The target is a bacterial transposase IS4-like domain-containing protein.

Target sequence: MPTPQLRKFTALYDNYGLGAVRNLHLIVQLILIARTVNLWKLKDYVAMVLGNTDVQPHSHYRRFARFFLDWQDKADFQLDVQRQISRSLRRLRFTHLLLDGTSWRRGDQKYHYMVLSVLAGTVAIPIYWKQLSKIGSSSQAEREELFGEAIKYFDLSGMTLLADREYIGKKWFNYLRENKINFVIRLRFGNYFEAVDAAPGKTYQEMYDRCFHNNKFVRKQIILEGKAYYLSMRPNPKRTPGEEVIMFLTPIRPVRKTVDQYVKRWRIECLFFHLKSNGFNLEAINLQPPQKSNLLMSLVCLAYALTIRCAWKIKSTIRRIQFADGSIYPAESIFRKGLSIITPLCSSFPKFITYIITLIQPDDPPILKNVQ

Starting minibinder: MKKLSKEEIKKIVKEFSKTKEGKKILKKLGFKNPSDEFKKTIFELADLGDDTDENINEFMNLLKKILESEK

A model of the two together, with the target as the first chain:
């Protein structure tokens, strides 16, 4: 009879079977080495990573098609992929959450994902996502569904959410407060001006004028549905016409440094770039129904997390370039460095899976809740 | 977490590869010659350095605990 330690080590195989788990990690390995999610291309790499095989590539394609068919509706299986992502991030520290959407078209199919990421240093790493049914701003219900599912398995309390002006709403702000999630959310011009003008002190226009003409950071406590928040304004350093002042909402009284954190939000755009044209060609997804594409998204996100982890300890050694304006940037992203490191590990399946196992052991990382 | 010597790691790999449970697990991982291939793979990963070396040490301590609980 296996011991508790041995059962934890083998649980994934015991729960889902050898074939399913092998296909899971094989597809992730193939995405890493082929740099695409296109299953027609992936089938041609199987012989390389498994060694000599009598099985033809078209049989491997059917094997992958069967895998997606069998597992697309198994929420526990998909969740265990997300747990592997979280475990690959152990010993990393997180202070910020990023929320943003990404969309693309493949033939007549439109894909729109709302993605929740943690920020590790300068790198956004996706931990949960939801495919939206229509284009446009997410509804309050859709955001609560995403976070409600994520909170079951990840401890998001105490983190600071950075989100674009698309992600506003009085009930949404209160939801975040109730879950002890701090935030810096950008506002559109005019948002909540009535609450500002109703409160003692400067009007919305007076705050705007002081920020715009005098280059001052301004802030004011406001009440939204009986709860206190802080609306603040800062000068836009780019002085973009029509956006010379940037406005924010926070649940705690801000200083200028508080809202300056918002600049980190662009890191989720870097994530989307790496998943798409700079890494895994995510826009080549051609899996229906949405449950199949959601499973493939989870495999892509695991491939991404493993890639980032490969470069993590050596990211400070990436060559830096000084540009003529005095700014200094890395010669390559952590992601691109990680791809160069992880590619040799993909030379054989046993080598790759041993790497994964040493990384994603069953110990819970700081962000993953310990479920009993 | 105890830092394991190279000799301790070799012993753990050898002993784990001989157990019924160890052979079953290594077959699941795709090893054809479990004792030698697994050892080679562990040291190749350790030679990548930095975070990988720490991960290998944690993994070997887990296997050691598994071996101890099987006795």

All structures and outcomes here are computed predictions, and none has been checked by experiment.

## Mutant G30M

Binder Gly30 sits in a loop, just grazing target Arg22 and Pro350. Taken on its own, G30M appears to strongly disfavor predicted binding. The mutant cannot be placed reliably on the target, so its contacts are unknown. The loop may need glycine's backbone freedom or lack room for a side chain.

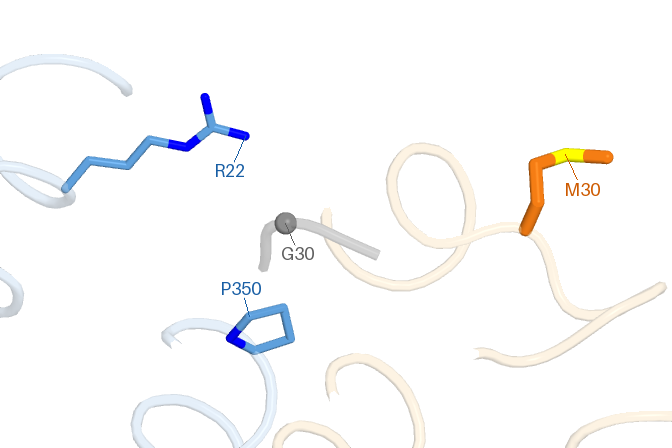
G30M overlaid on the starting pose, with the old side chain gray, the new one orange, and target Arg22 and Pro350 blue. Here and below, any dashes link polar atoms that lie close in one sampled model; the text goes by what most predictions agree on, which may be fewer bonds.

## Mutant F31Y+I42W

Binder Phe31, in the same loop, rests on target Pro350, while Ile42 in binder helix 3 brushes target Thr354. As far as modelled binding goes, F31Y+I42W is highly detrimental. No dependable complex emerges. Added bulk could be responsible, but neither substitution can be singled out.

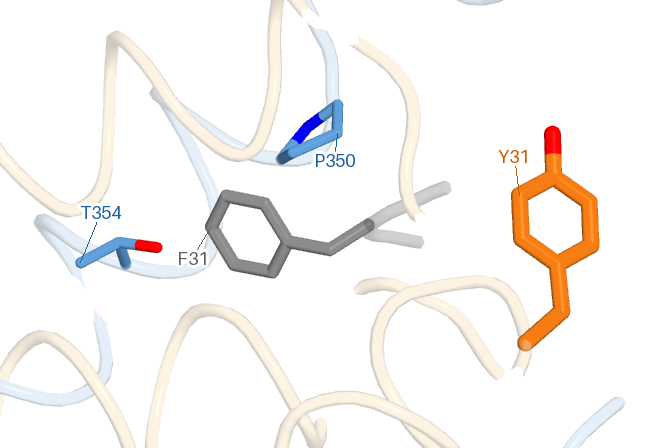
F31Y overlaid on the starting pose, with target Pro350 and Thr354.

## Mutant I42V+D50Y

Binder Ile42 lies at the edge of target Thr354, and Asp50 in binder helix 4 leans on target Lys313. Placed in the template (the best design so far), I42V+D50Y shifts predicted binding very unfavorably. The binding mode becomes uncertain, leaving no contacts to explain the loss.

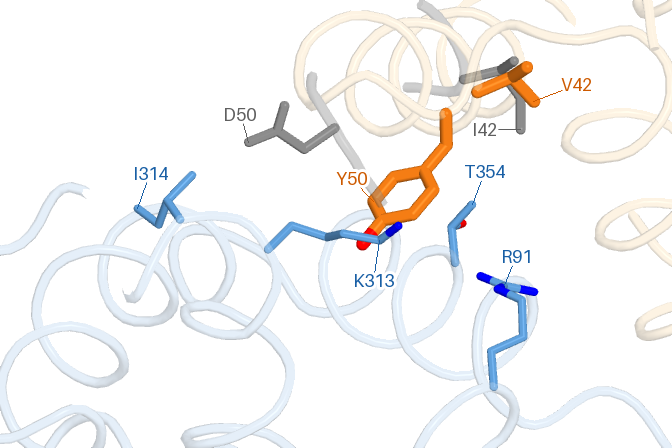
I42V+D50Y overlaid on the template's pose, with target Arg91, Lys313, Ile314 and Thr354.

## Mutant K28E+D50L

Lys28 in binder helix 2 lies against target Tyr13 and Leu18, forms a salt bridge with Asp14 and makes a backbone hydrogen bond to Arg22. Binder Asp50 contacts target Lys313. Predicted affinity for K28E+D50L drops sharply, and no trustworthy pose remains. Glutamate may repel target Asp14, although D50L could also contribute.

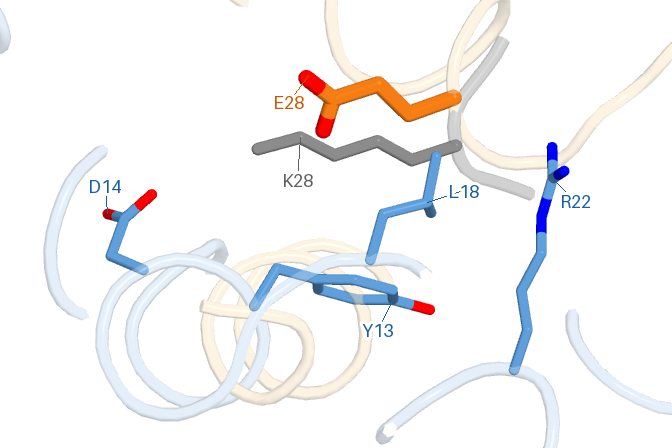
K28E overlaid on the template's pose, with target Tyr13, Asp14, Leu18 and Arg22.

## Mutant E21A+F31I

Glu21 in binder helix 2 touches target Leu6, and binder Phe31 covers target Pro350. E21A+F31I behaves in the prediction as a severely compromised binder, with no settled position on the target. Losing an aromatic ring against proline is one plausible cause, and shortening Glu21 is another.

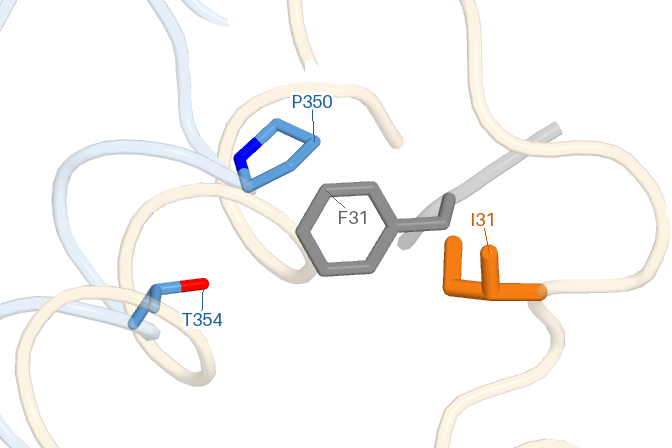
F31I overlaid on the template's pose, with target Pro350 and Thr354.

## Mutant I25F

Ile25 in binder helix 2 nestles against target Leu6, Phe9 and Thr10. Predicted binding under I25F is improved, and this mutant becomes the template. Phe25 keeps those partners and adds target Ile357, although binder Ile66 loses its contact with target Gln5. The larger nonpolar ring probably helps by bridging the target's N-terminal and C-terminal helices.

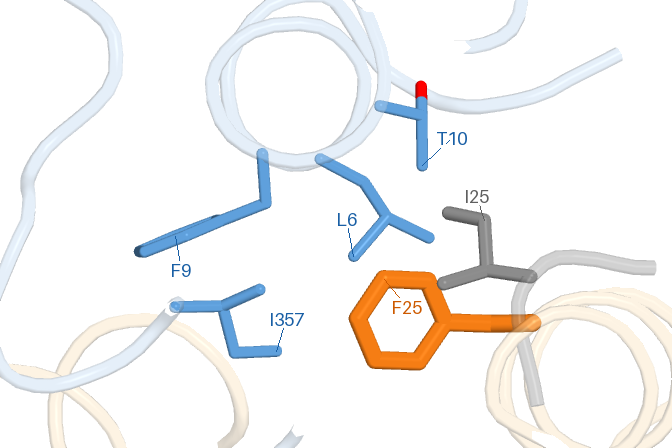
I25F with target Leu6, Phe9, Thr10 and Ile357.

## Mutant E21L+I56D

Binder Glu21 now contacts target Pro2, and Ile56 in binder helix 4 sits on target Thr358. Taken together, the substitutions in E21L+I56D appear to strongly disfavor modelled binding. The complex is too uncertain to read. Putting a charge at a hydrophobic packing position is likely costly, but the effect of I56D is not isolated.

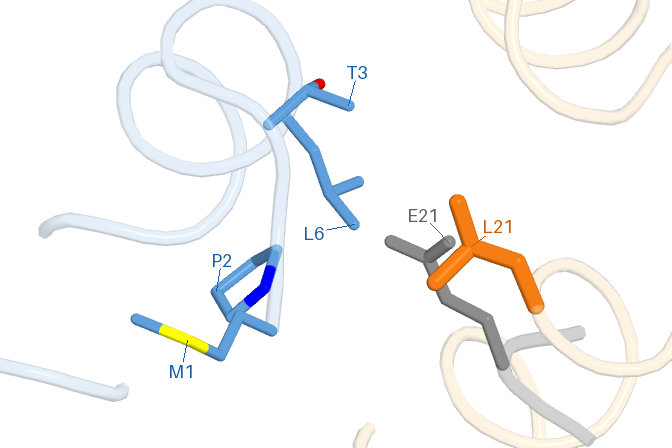
E21L with target Met1, Pro2, Thr3 and Leu6.

## Mutant D53E+S69E

Asp53 and Ser69, both in binder helix 4, have no consistent target contact in the template. For predicted binding, D53E+S69E is highly beneficial, and both substitutions join I25F in the template.

Glu53 still has no stable partner, and Glu69 only skims target Gln5. Elsewhere, binder Glu54 gains packing against target Arg91, and binder Ile66 regains target Gln5. These small changes do not explain so large a gain. Glutamate favors helices more than aspartate or serine does, so either substitution might steady helix 4.

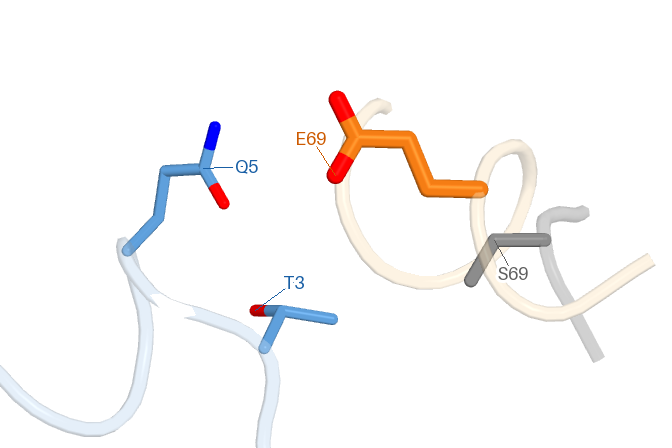
S69E with target Thr3 and Gln5.

## Mutant F59L

Phe59 in binder helix 4 presses against target Phe9 and Thr358. Introduced into the template, F59L shifts computed binding unfavorably. Leu59 makes only glancing contact with those residues and target Gln361. Binder Asn55 gains packing against target Thr358, and binder Glu58 a hydrogen bond to target Gln361, but these apparently cannot make up for the space the ring fills.

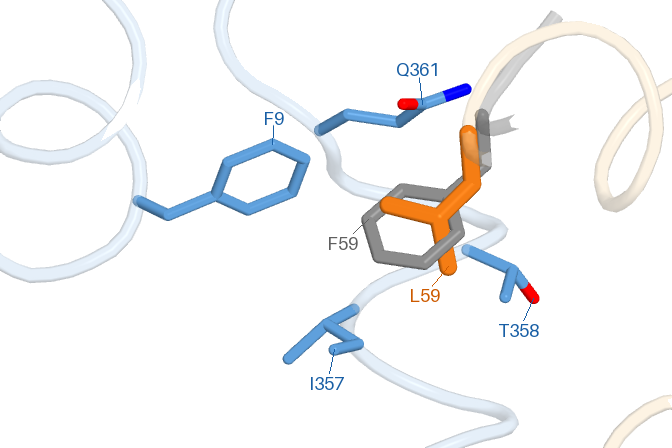
F59L with target Phe9, Ile357, Thr358 and Gln361.

## Mutant T41Y

Thr41 in binder helix 3 meets target Lys351 and Thr354. Predicted affinity for T41Y goes down. Tyr41 keeps both partners and adds target Pro350, while binder Leu29, Phe31 and Ile42 also gain contacts. However, binder Leu45 leaves target Leu345, and target Arg91 loses its salt bridge with binder Asp51 and its packing with binder Glu54. The bulky ring may tilt the binder, tightening one region at the expense of another.

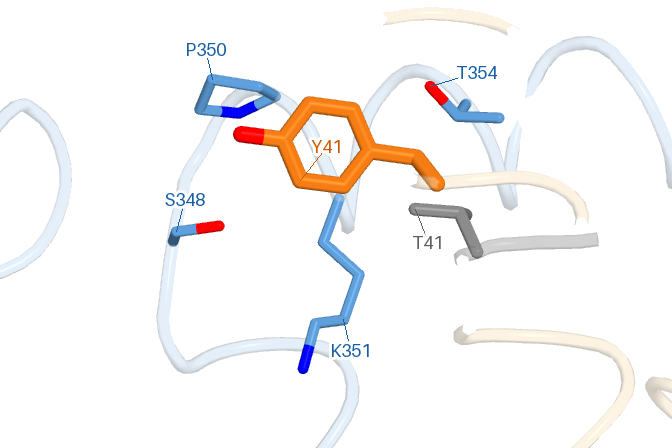
T41Y with target Ser348, Pro350, Lys351 and Thr354.

## Mutant L29F+F59D

Leu29 in binder helix 2 fits against target Ile353 and Ile357, and binder Phe59 against target Phe9 and Thr358. L29F+F59D is modelled as a much weaker binder, without a well-defined pose. Aspartate probably suits the nonpolar site at 59 poorly, consistent with F59L, though crowding by Phe29 may also matter.

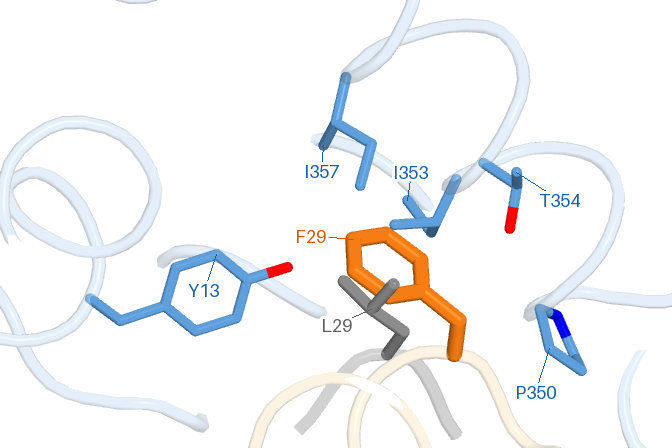
L29F overlaid on the template's pose, with target Tyr13, Pro350, Ile353, Thr354 and Ile357.

## Mutant F25L

Binder Phe25 spans target Leu6, Phe9, Thr10 and Ile357. Under F25L, predicted binding is greatly impaired. Leu25 retains target Phe9 and Thr10 and picks up Tyr13, but gives up Leu6 and Ile357. Like the original isoleucine, it seems too small to bridge the two target helices, suggesting that hydrophobicity alone is insufficient.

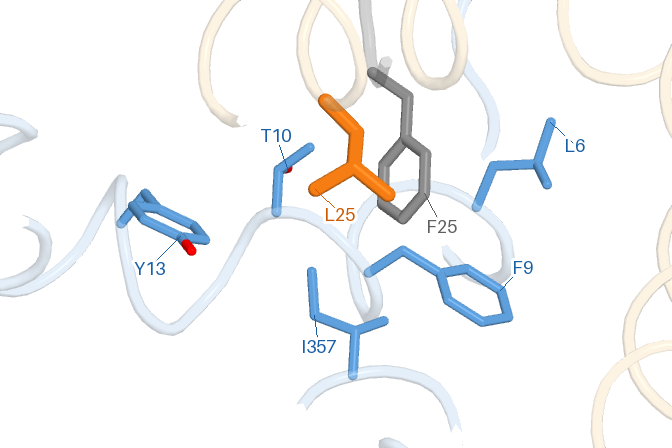
F25L with target Leu6, Phe9, Thr10, Tyr13 and Ile357.

## Mutant E58A

Glu58 in binder helix 4 forms salt bridges with target Arg90 and Arg91. By itself, E58A appears to disfavor predicted binding. Ala58 loses both bridges and merely brushes target Gln361. Binder Glu54 also stops packing against target Arg91, while binder Asn55 gains target Thr358. The likely cost is the missing negative charge beside the arginine pair.

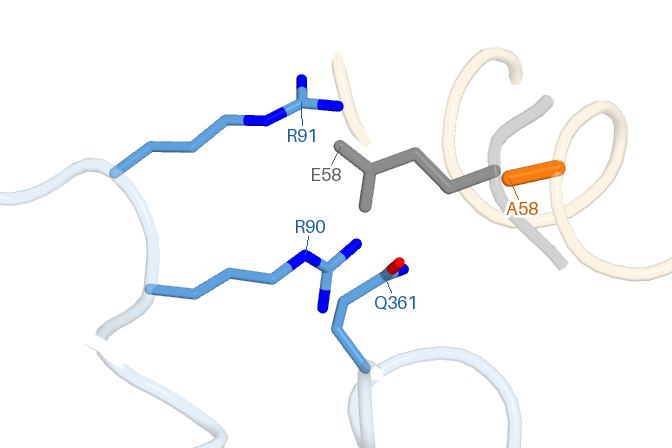
E58A with target Arg90, Arg91 and Gln361.

## Mutant F25Y

This substitution adds a hydroxyl to binder Phe25, whose ring contacts target Leu6, Phe9, Thr10 and Ile357. As far as expected binding goes, F25Y is detrimental. Tyr25 holds on to target Thr10 and Ile357 but loses Leu6 and Phe9. The polar hydroxyl probably fits this largely nonpolar site poorly and displaces the ring.

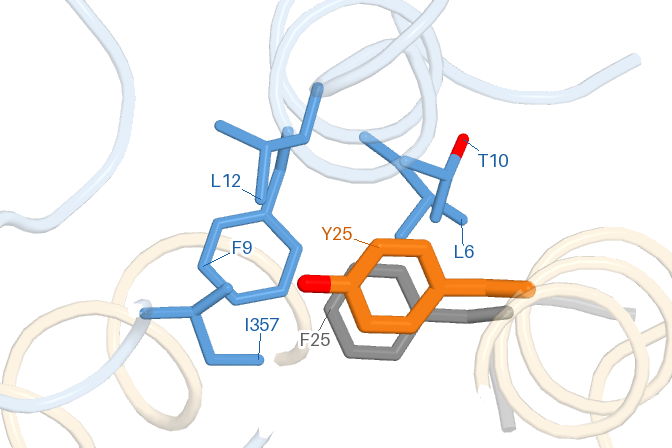
F25Y with target Leu6, Phe9, Thr10, Leu12 and Ile357.

## What the predictions favor

The best design is I25F+D53E+S69E, which has a confidently modelled interface and is predicted to bind far better than the start.

Final sequence: MKKLSKEEIKKIVKEFSKTKEGKKFLKKLGFKNPSDEFKKTIFELADLGDDTEENINEFMNLLKKILEEEK

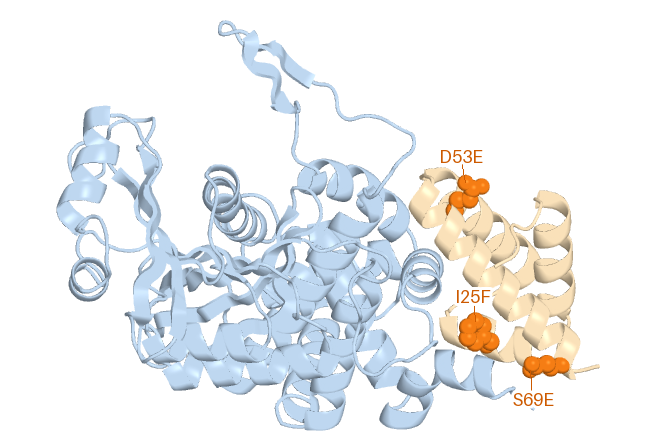
The final complex, with the target pale blue, the binder pale orange and the side chains of I25F+D53E+S69E as orange spheres.

The predictions favor a hydrophobic center with phenylalanine at binder positions 25 and 59, covering target Leu6, Phe9, Thr10, Ile357 and Thr358. Phenylalanine outperforms isoleucine, leucine and tyrosine at 25, and leucine at 59. Binder Leu29, Phe31, Leu45 and Ile56 extend this surface, though none is tested alone.

Around the center, complementary charge is favored. Binder Glu58, alongside Asp51 and Glu54, faces the target's Arg90, Arg91 and Arg309 patch, and binder Lys28 pairs with target Asp14. Glutamates at binder positions 53 and 69 are favored as a pair, despite little direct contact.

The predictions argue for keeping glycine at binder position 30 and a compact side chain at 41, and against shrinking the central rings, adding polarity to the hydrophobic face or removing the acid at 58.